# Designing a minibinder for a MYND-type domain protein

The target is a MYND-type domain-containing protein from Sordariomycetes fungi, or possibly one domain of it.

Target sequence: MSKPLPDFSNIELFPSFAIIPELAHDAPVVEAAAPKWHLLAQVKDNMTINKPTLVLNDRDDSPFALVFEGLDRDALDLKGLGFRKGCTAVIPNAIRVKPAKEGQRGFVRIEKGQDQSVKAVPGPLARVLEVAGKVKGDMCETCSGQGEGTLKSCTGCGRVGYCSKECQVKGWSEGGHKTDCKILKALNEIFN

Starting binder, 64 residues: GIVEELKERAKKVLEKYPNAPEEEKKDFEKSIKKLEKALGGDEKEVKQLISDARKAIELIKFLN

This is the structural model for those sequences.
Amino acid sequence: MSKPLPDFSNIELFPSFAIIPELAHDAPVVEAAAPKWHLLAQVKDNMTINKPTLVLNDRDDSPFALVFEGLDRDALDLKGLGFRKGCTAVIPNAIRVKPAKEGQRGFVRIEKGQDQSVKAVPGPLARVLEVAGKVKGDMCETCSGQGEGTLKSCTGCGRVGYCSKECQVKGWSEGGHKTDCKILKALNEIFN
Amino acid sequence: GIVEELKERAKKVLEKYPNAPEEEKKDFEKSIKKLEKALGGDEKEVKQLISDARKAIELIKFLN
Repeated sequence: MSKPLPDFSNIELFPSFAIIPELAHDAPVVEAAAPKWHLLAQVKDNMTINKPTLVLNDRDDSPFALVFEGLDRDALDLKGLGFRKGCTAVIPNAIRVKPAKEGQRGFVRIEKGQDQSVKAVPGPLARVLEVAGKVKGDMCETCSGQGEGTLKSCTGCGRVGYCSKECQVKGWSEGGHKTDCKILKALNEIFN
Repeated sequence: GIVEELKERAKKVLEKYPNAPEEEKKDFEKSIKKLEKALGGDEKEVKQLISDARKAIELIKFLN
């Protein structure tokens, strides 16, 4: 099996928008760093006017804007990159920019040159969290049996096993794995 | 018309959120100025400029 997915319930590694670190509105550009935490949020809308911009809700249903600084409106194909309404964004080292004036909410800014670090998962946030928490890999995903020997892993995501071809077909077409496989595959690429 | 409607919506939003960010206010003003010049012309351009103005109003809400 692939190495375990992260524990998305760990608030230190997967903070909500309210908990992420904050920068002053006039703080210097933050340099790229290895990911230490990730903000997970569901894409609600493409709000691009002059810079690529998304509006998202975090796991606590708190809305915020994600702004890609230093890029013109056409510099990123947000839809083609997978940032479609109903998909999940994974934002490494997300920082809330403190508003310049009282009463403003603040937003998440992606510095010029760091846009490629933001990744998309093809599924709603609630499903992403649910699927990641429920996949165990030690029993058949369809029938919960163990079979005669080793389970046969899904070649797409490597995260679920089946005791037979019949269970594989049923899990794919009736158990919802066709959709979940895409989510798990994206999570493998982001966190492996 | 549509310009007056959008200005009225923006006025209401700014009354509710008086500390709105200046960049988003500028985006709205630019979109409206472009829209005023484009009225009566290319329908696709007019639709895009209306969309930009509406987005600017919504961003003012989300950033407050």

The target's site combines strand residues, including V55, P63, A65 and V67, with loops: M47 to N50, R73, and part of the stretch from A100 to F107. All structures and outcomes here are computed, and none has been tested experimentally. Each round edits the baseline, the best binder so far.

## The binder's tail and helix 3

Round 1. Does N to L at position 64 make a better binder than the baseline?

Result: No, it is predicted to be poorer. The binder's terminal N64 only grazes target G103, Q104 and R105, and the L variant has no reliable placement. This polar loop may suit an amide better than a hydrocarbon.

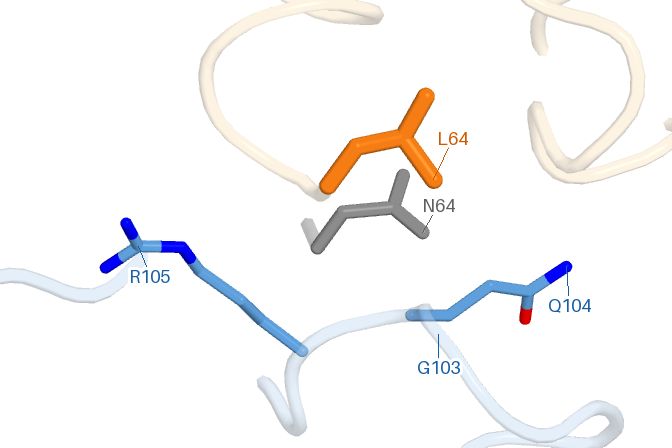
N to L at position 64 near target G103, Q104 and R105, with the old side chain gray, the new one orange and target residues blue. Here and below, any dashes link polar atoms that lie close in one sampled model; some don't hold up in repeat predictions, and the text doesn't count them.

Round 2. True or false: with Q to Y at position 48, the variant and the baseline bind about equally?

Result: False; predicted binding is worse. Q48, in helix 3, lightly touches target R73. An aromatic ring can stack against arginine, but no dependable complex emerges.

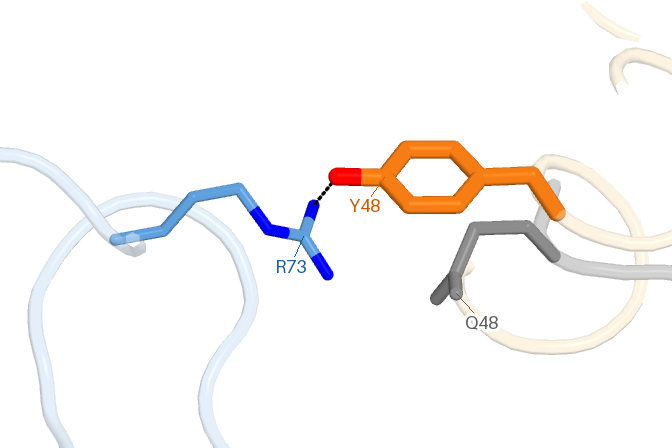
Q to Y at position 48, beside target R73.

Round 3. Is binding preserved, improved or reduced after Q to E at position 48?

Result: Reduced, in the model. E could in principle turn the light contact with target R73 into a salt bridge, yet the binder's position becomes uncertain.

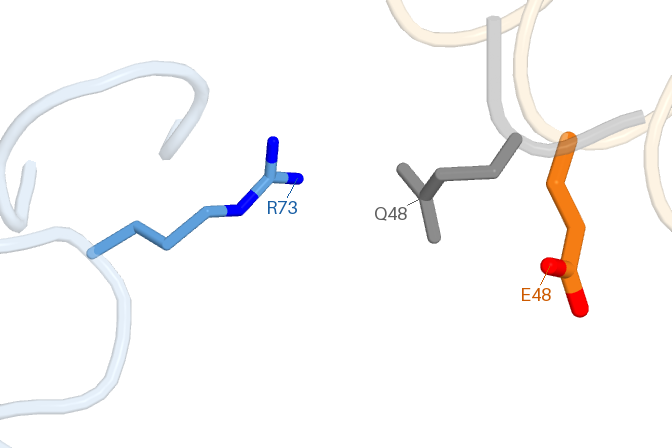
Q to E at position 48, beside target R73.

Round 4. Does K to S at position 55 improve on the baseline?

Result: No, predicted binding is far poorer. From helix 3, K55 lies against target M47 and I49 and hydrogen-bonds to the T48 backbone. The variant has no trustworthy pose; S is probably too short for either job.

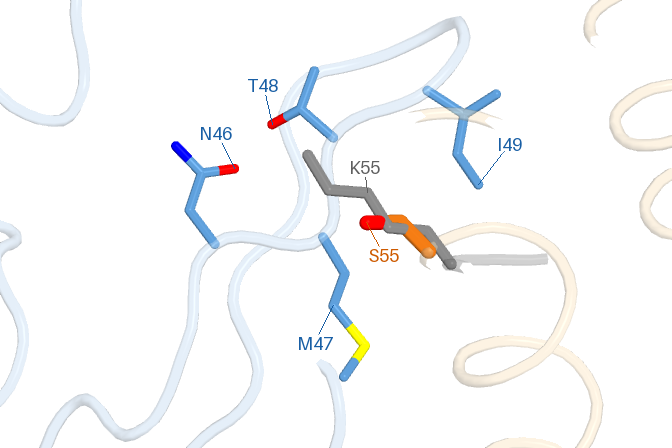
K to S at position 55, with target N46, M47, T48 and I49.

Round 5. True or false: Q to W at position 48 leaves binding about the same?

Result: False; the variant is expected to bind worse, and its placement is unresolved. Two aromatics and an acid all trail Q, suggesting a preference for a modest, neutral side chain, though its faint contact with target R73 does not explain why.

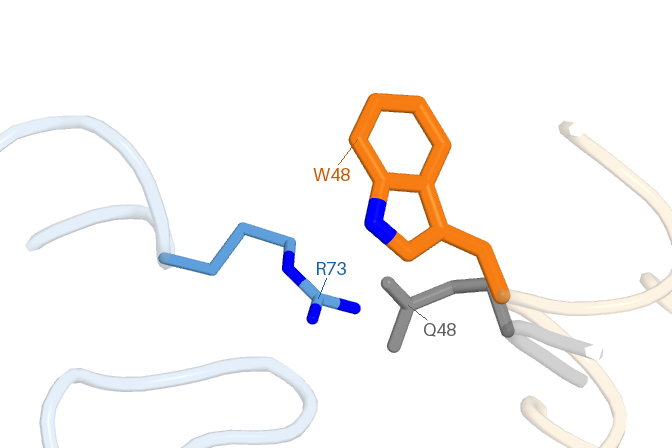
Q to W at position 48, beside target R73.

## Along the binder's helices 2 and 3

Round 6. Is binding preserved, improved or reduced by S to G at position 31?

Result: Greatly reduced, by prediction, with no reliable pose. S31 merely brushes target I49, so a likelier cause than lost contact is that flexible glycine destabilizes helix 2.

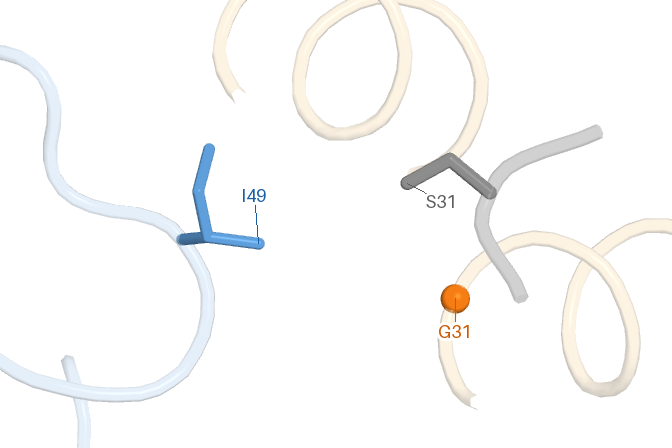
S to G at position 31, near target I49.

Round 7. Is the binder better with L to F at position 59?

Result: No, the two are predicted to be on par, and L stays. In helix 3, L59 rests on target M47, while F also reaches T53 and A65. Binder F62 and N64 gain contacts, but D52 stops packing on target I49, and K55 trades its hydrogen bond to the T48 backbone for one to the N46 backbone. Gains and losses may cancel.

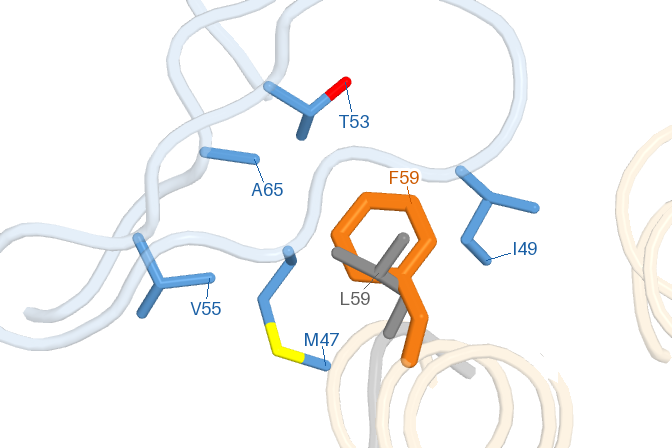
L to F at position 59, with target M47, I49, T53, V55 and A65.

Round 8. True or false: E to G at position 22 leaves binding about the same?

Result: True, as modelled, and the baseline stands. E22 skims target K101, and G makes no lasting contact. Glycine may be tolerated because this is the start of helix 2.

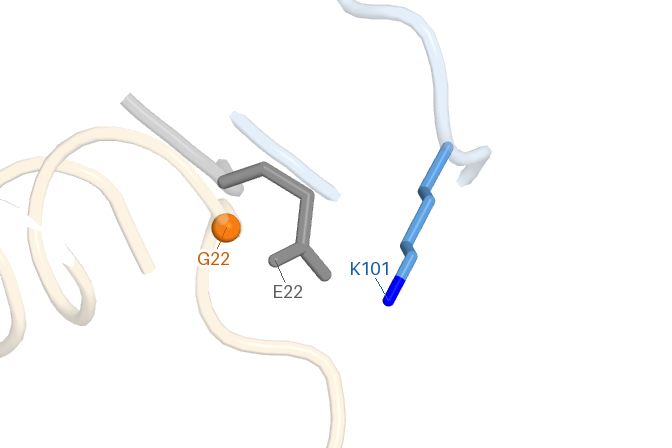
E to G at position 22, near target K101.

Round 9. Is binding preserved, improved or reduced following F to G at position 62?

Result: Sharply reduced, in the prediction. F62, in helix 3, sits against target V55 and P63, and its backbone hydrogen-bonds to R105. The G variant cannot be placed with confidence, probably because it loses a hydrophobic anchor and loosens the helix.

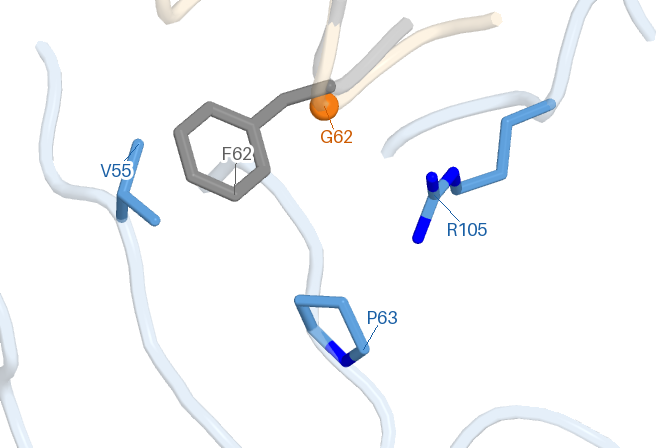
F to G at position 62, overlaid on the baseline's pose, with target V55, P63 and R105.

Round 10. Does D to Y at position 52 give a better binder?

Result: No, a poorer one is predicted. D52, in helix 3, packs against target I49 and forms a salt bridge with R73. Y yields no convincing pose, plausibly because it lacks the negative charge.

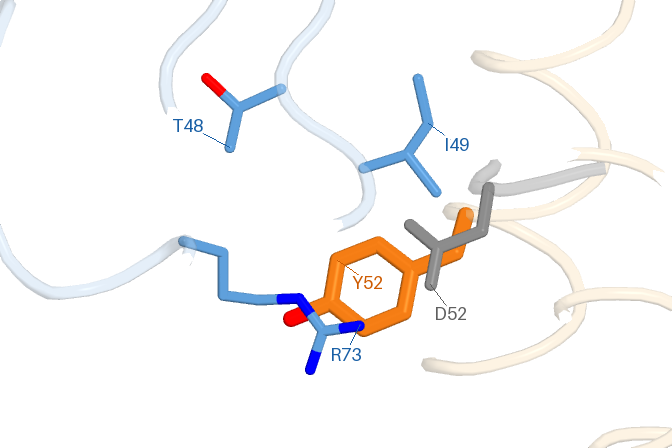
D to Y at position 52, with target T48, I49 and R73.

Round 11. True or false: A to I at position 38 leaves binding about equal?

Result: False; computed binding is far worse, and the pose is uncertain. A38 has no persistent target contact, so the interface offers no explanation. The bulkier, branched I might disturb how helix 2 fits into the binder's fold.

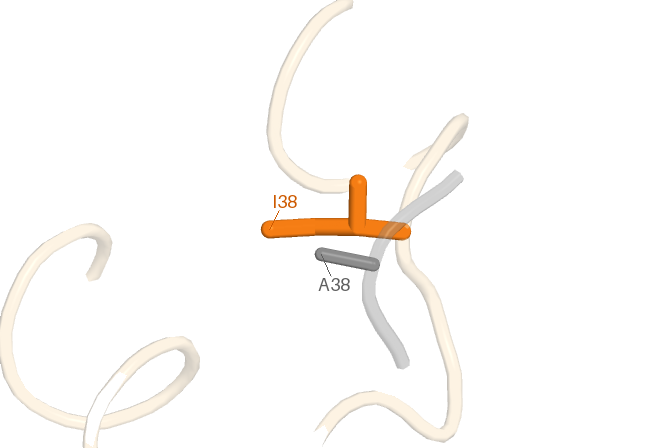
A to I at position 38, overlaid on the baseline's pose, with no target residue close enough to draw.

## The target's strands and flanking loops

Round 12. Is binding preserved, improved or reduced following E to F at position 24?

Result: Greatly improved, by prediction, and this variant becomes the baseline. E24, in helix 2, has no stable target contact, whereas F packs onto target A65 and V67. The ring likely covers a nonpolar strand surface that suits a carboxylate poorly. Nearby, binder P21 gains packing against target R105 and F107, and N19 exchanges a hydrogen bond to Q104 for a backbone-to-backbone one with R105.

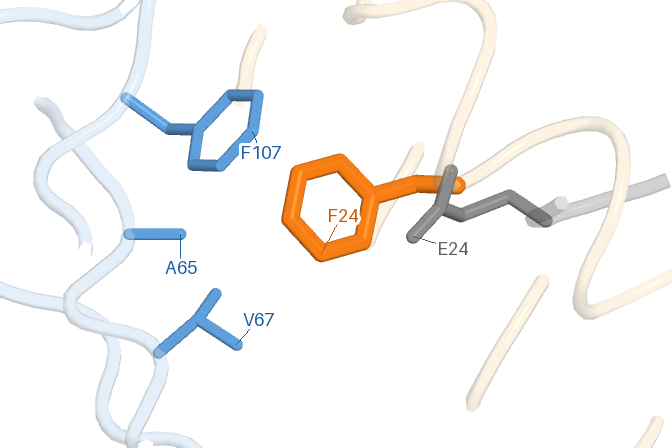
E to F at position 24, with target A65, V67 and F107.

Round 13. Does E to S at position 23 improve on the new baseline?

Result: No, it is predicted to bind far worse. E23, in helix 2, lies against target F107, and the shorter S loses steady contact. Binder N64 also loses its backbone hydrogen bond to target R105, although N19 picks up G103. The length of E may matter here as well as its charge.

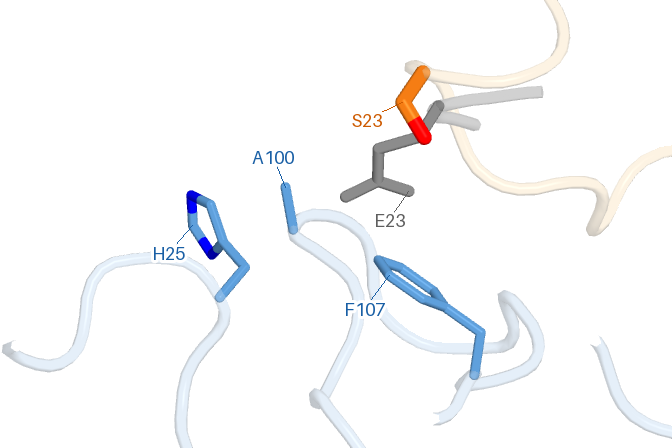
E to S at position 23, with target H25, A100 and F107.

Round 14. True or false: with D to A at position 52, binding stays about equal?

Result: False; modelled binding is worse. A gives up the salt bridge and only grazes target I49 and R73. Binder K55 loses its hold on target T48 and I49, though K34 gains a hydrogen bond to N50. With both A and Y falling short, the carboxylate looks important.

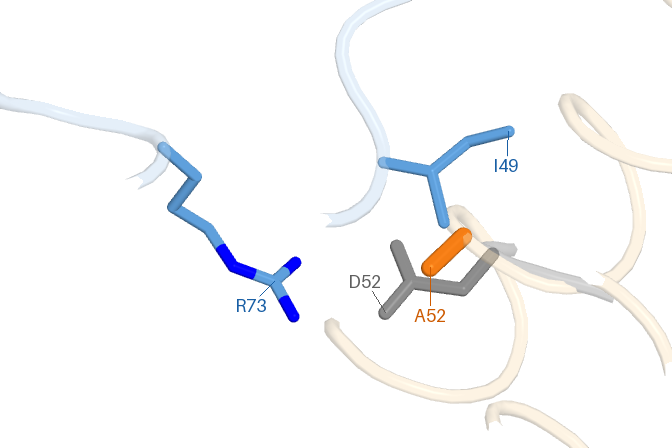
D to A at position 52, with target I49 and R73.

Round 15. Is binding preserved, improved or reduced after K to E at position 34?

Result: Preserved, in the model, and K is retained. From helix 2, K34 just reaches target N50, while E has no consistent contact. Charge seems to matter little at this edge.

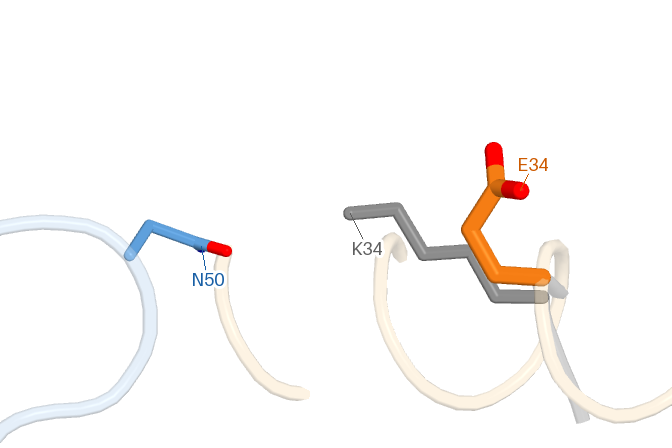
K to E at position 34, near target N50.

Round 16. Does A to Y at position 56 make a better binder than the baseline?

Result: Yes, it is predicted to bind better, and the edit is kept. In helix 3, A56 hardly reaches target I49; Y packs against it and hydrogen-bonds to N50. A ring with a polar tip plausibly suits these neighbors, one nonpolar and one polar. Binder D27 loses its own bond to N50, E58 replaces K55 against target M47, and E22 gains contact with A100.

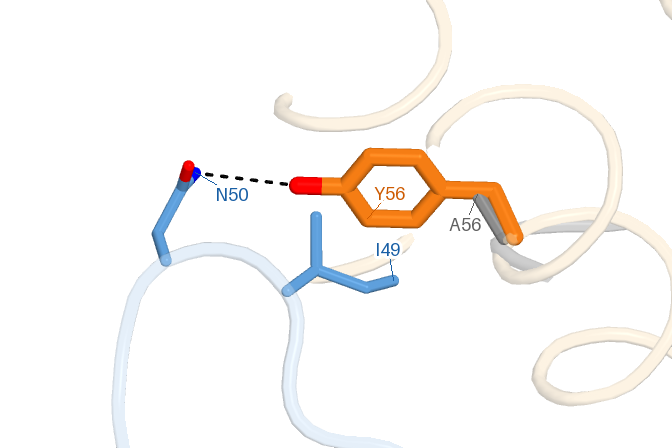
A to Y at position 56, with target I49 and N50.

## What this target wants

The best design carries E to F at position 24 and A to Y at position 56. It is predicted to bind far better than the starting binder, with a confidently modelled interface.

Final sequence: GIVEELKERAKKVLEKYPNAPEEFKKDFEKSIKKLEKALGGDEKEVKQLISDARKYIELIKFLN

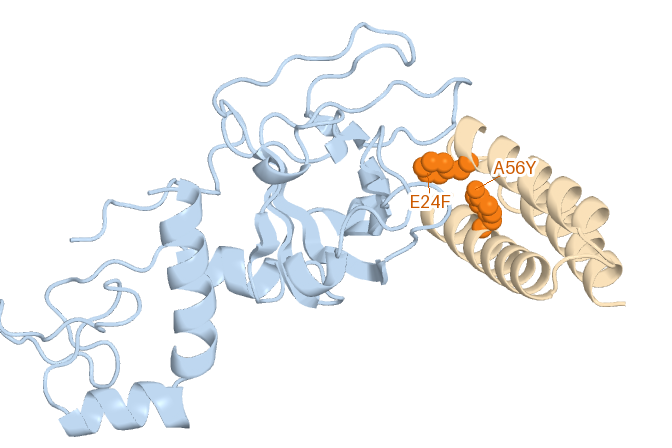
The final complex, with the target pale blue, the binder pale orange and the side chains that differ from the start as orange spheres.

The predictions favor aromatic cover on the target's strands: binder F24 on A65 and V67, and binder F62 on V55 and P63. Along the target's M47 to N50 loop, they favor Y56 for packing and hydrogen bonding, the long K55, and L or F at position 59. Target R73 is best met by acidic D52 and neutral Q48. Binder E23 supplies the reach to target F107, while the backbones of N19, L63 and N64 hydrogen-bond to target R105.

The predictions disfavor small replacements at binder positions 23, 55 and 62, A or Y at 52, and Y, W or E at 48. They also weigh against G at 31, I at 38 and L at 64, where the original residues make little or no contact in the starting design.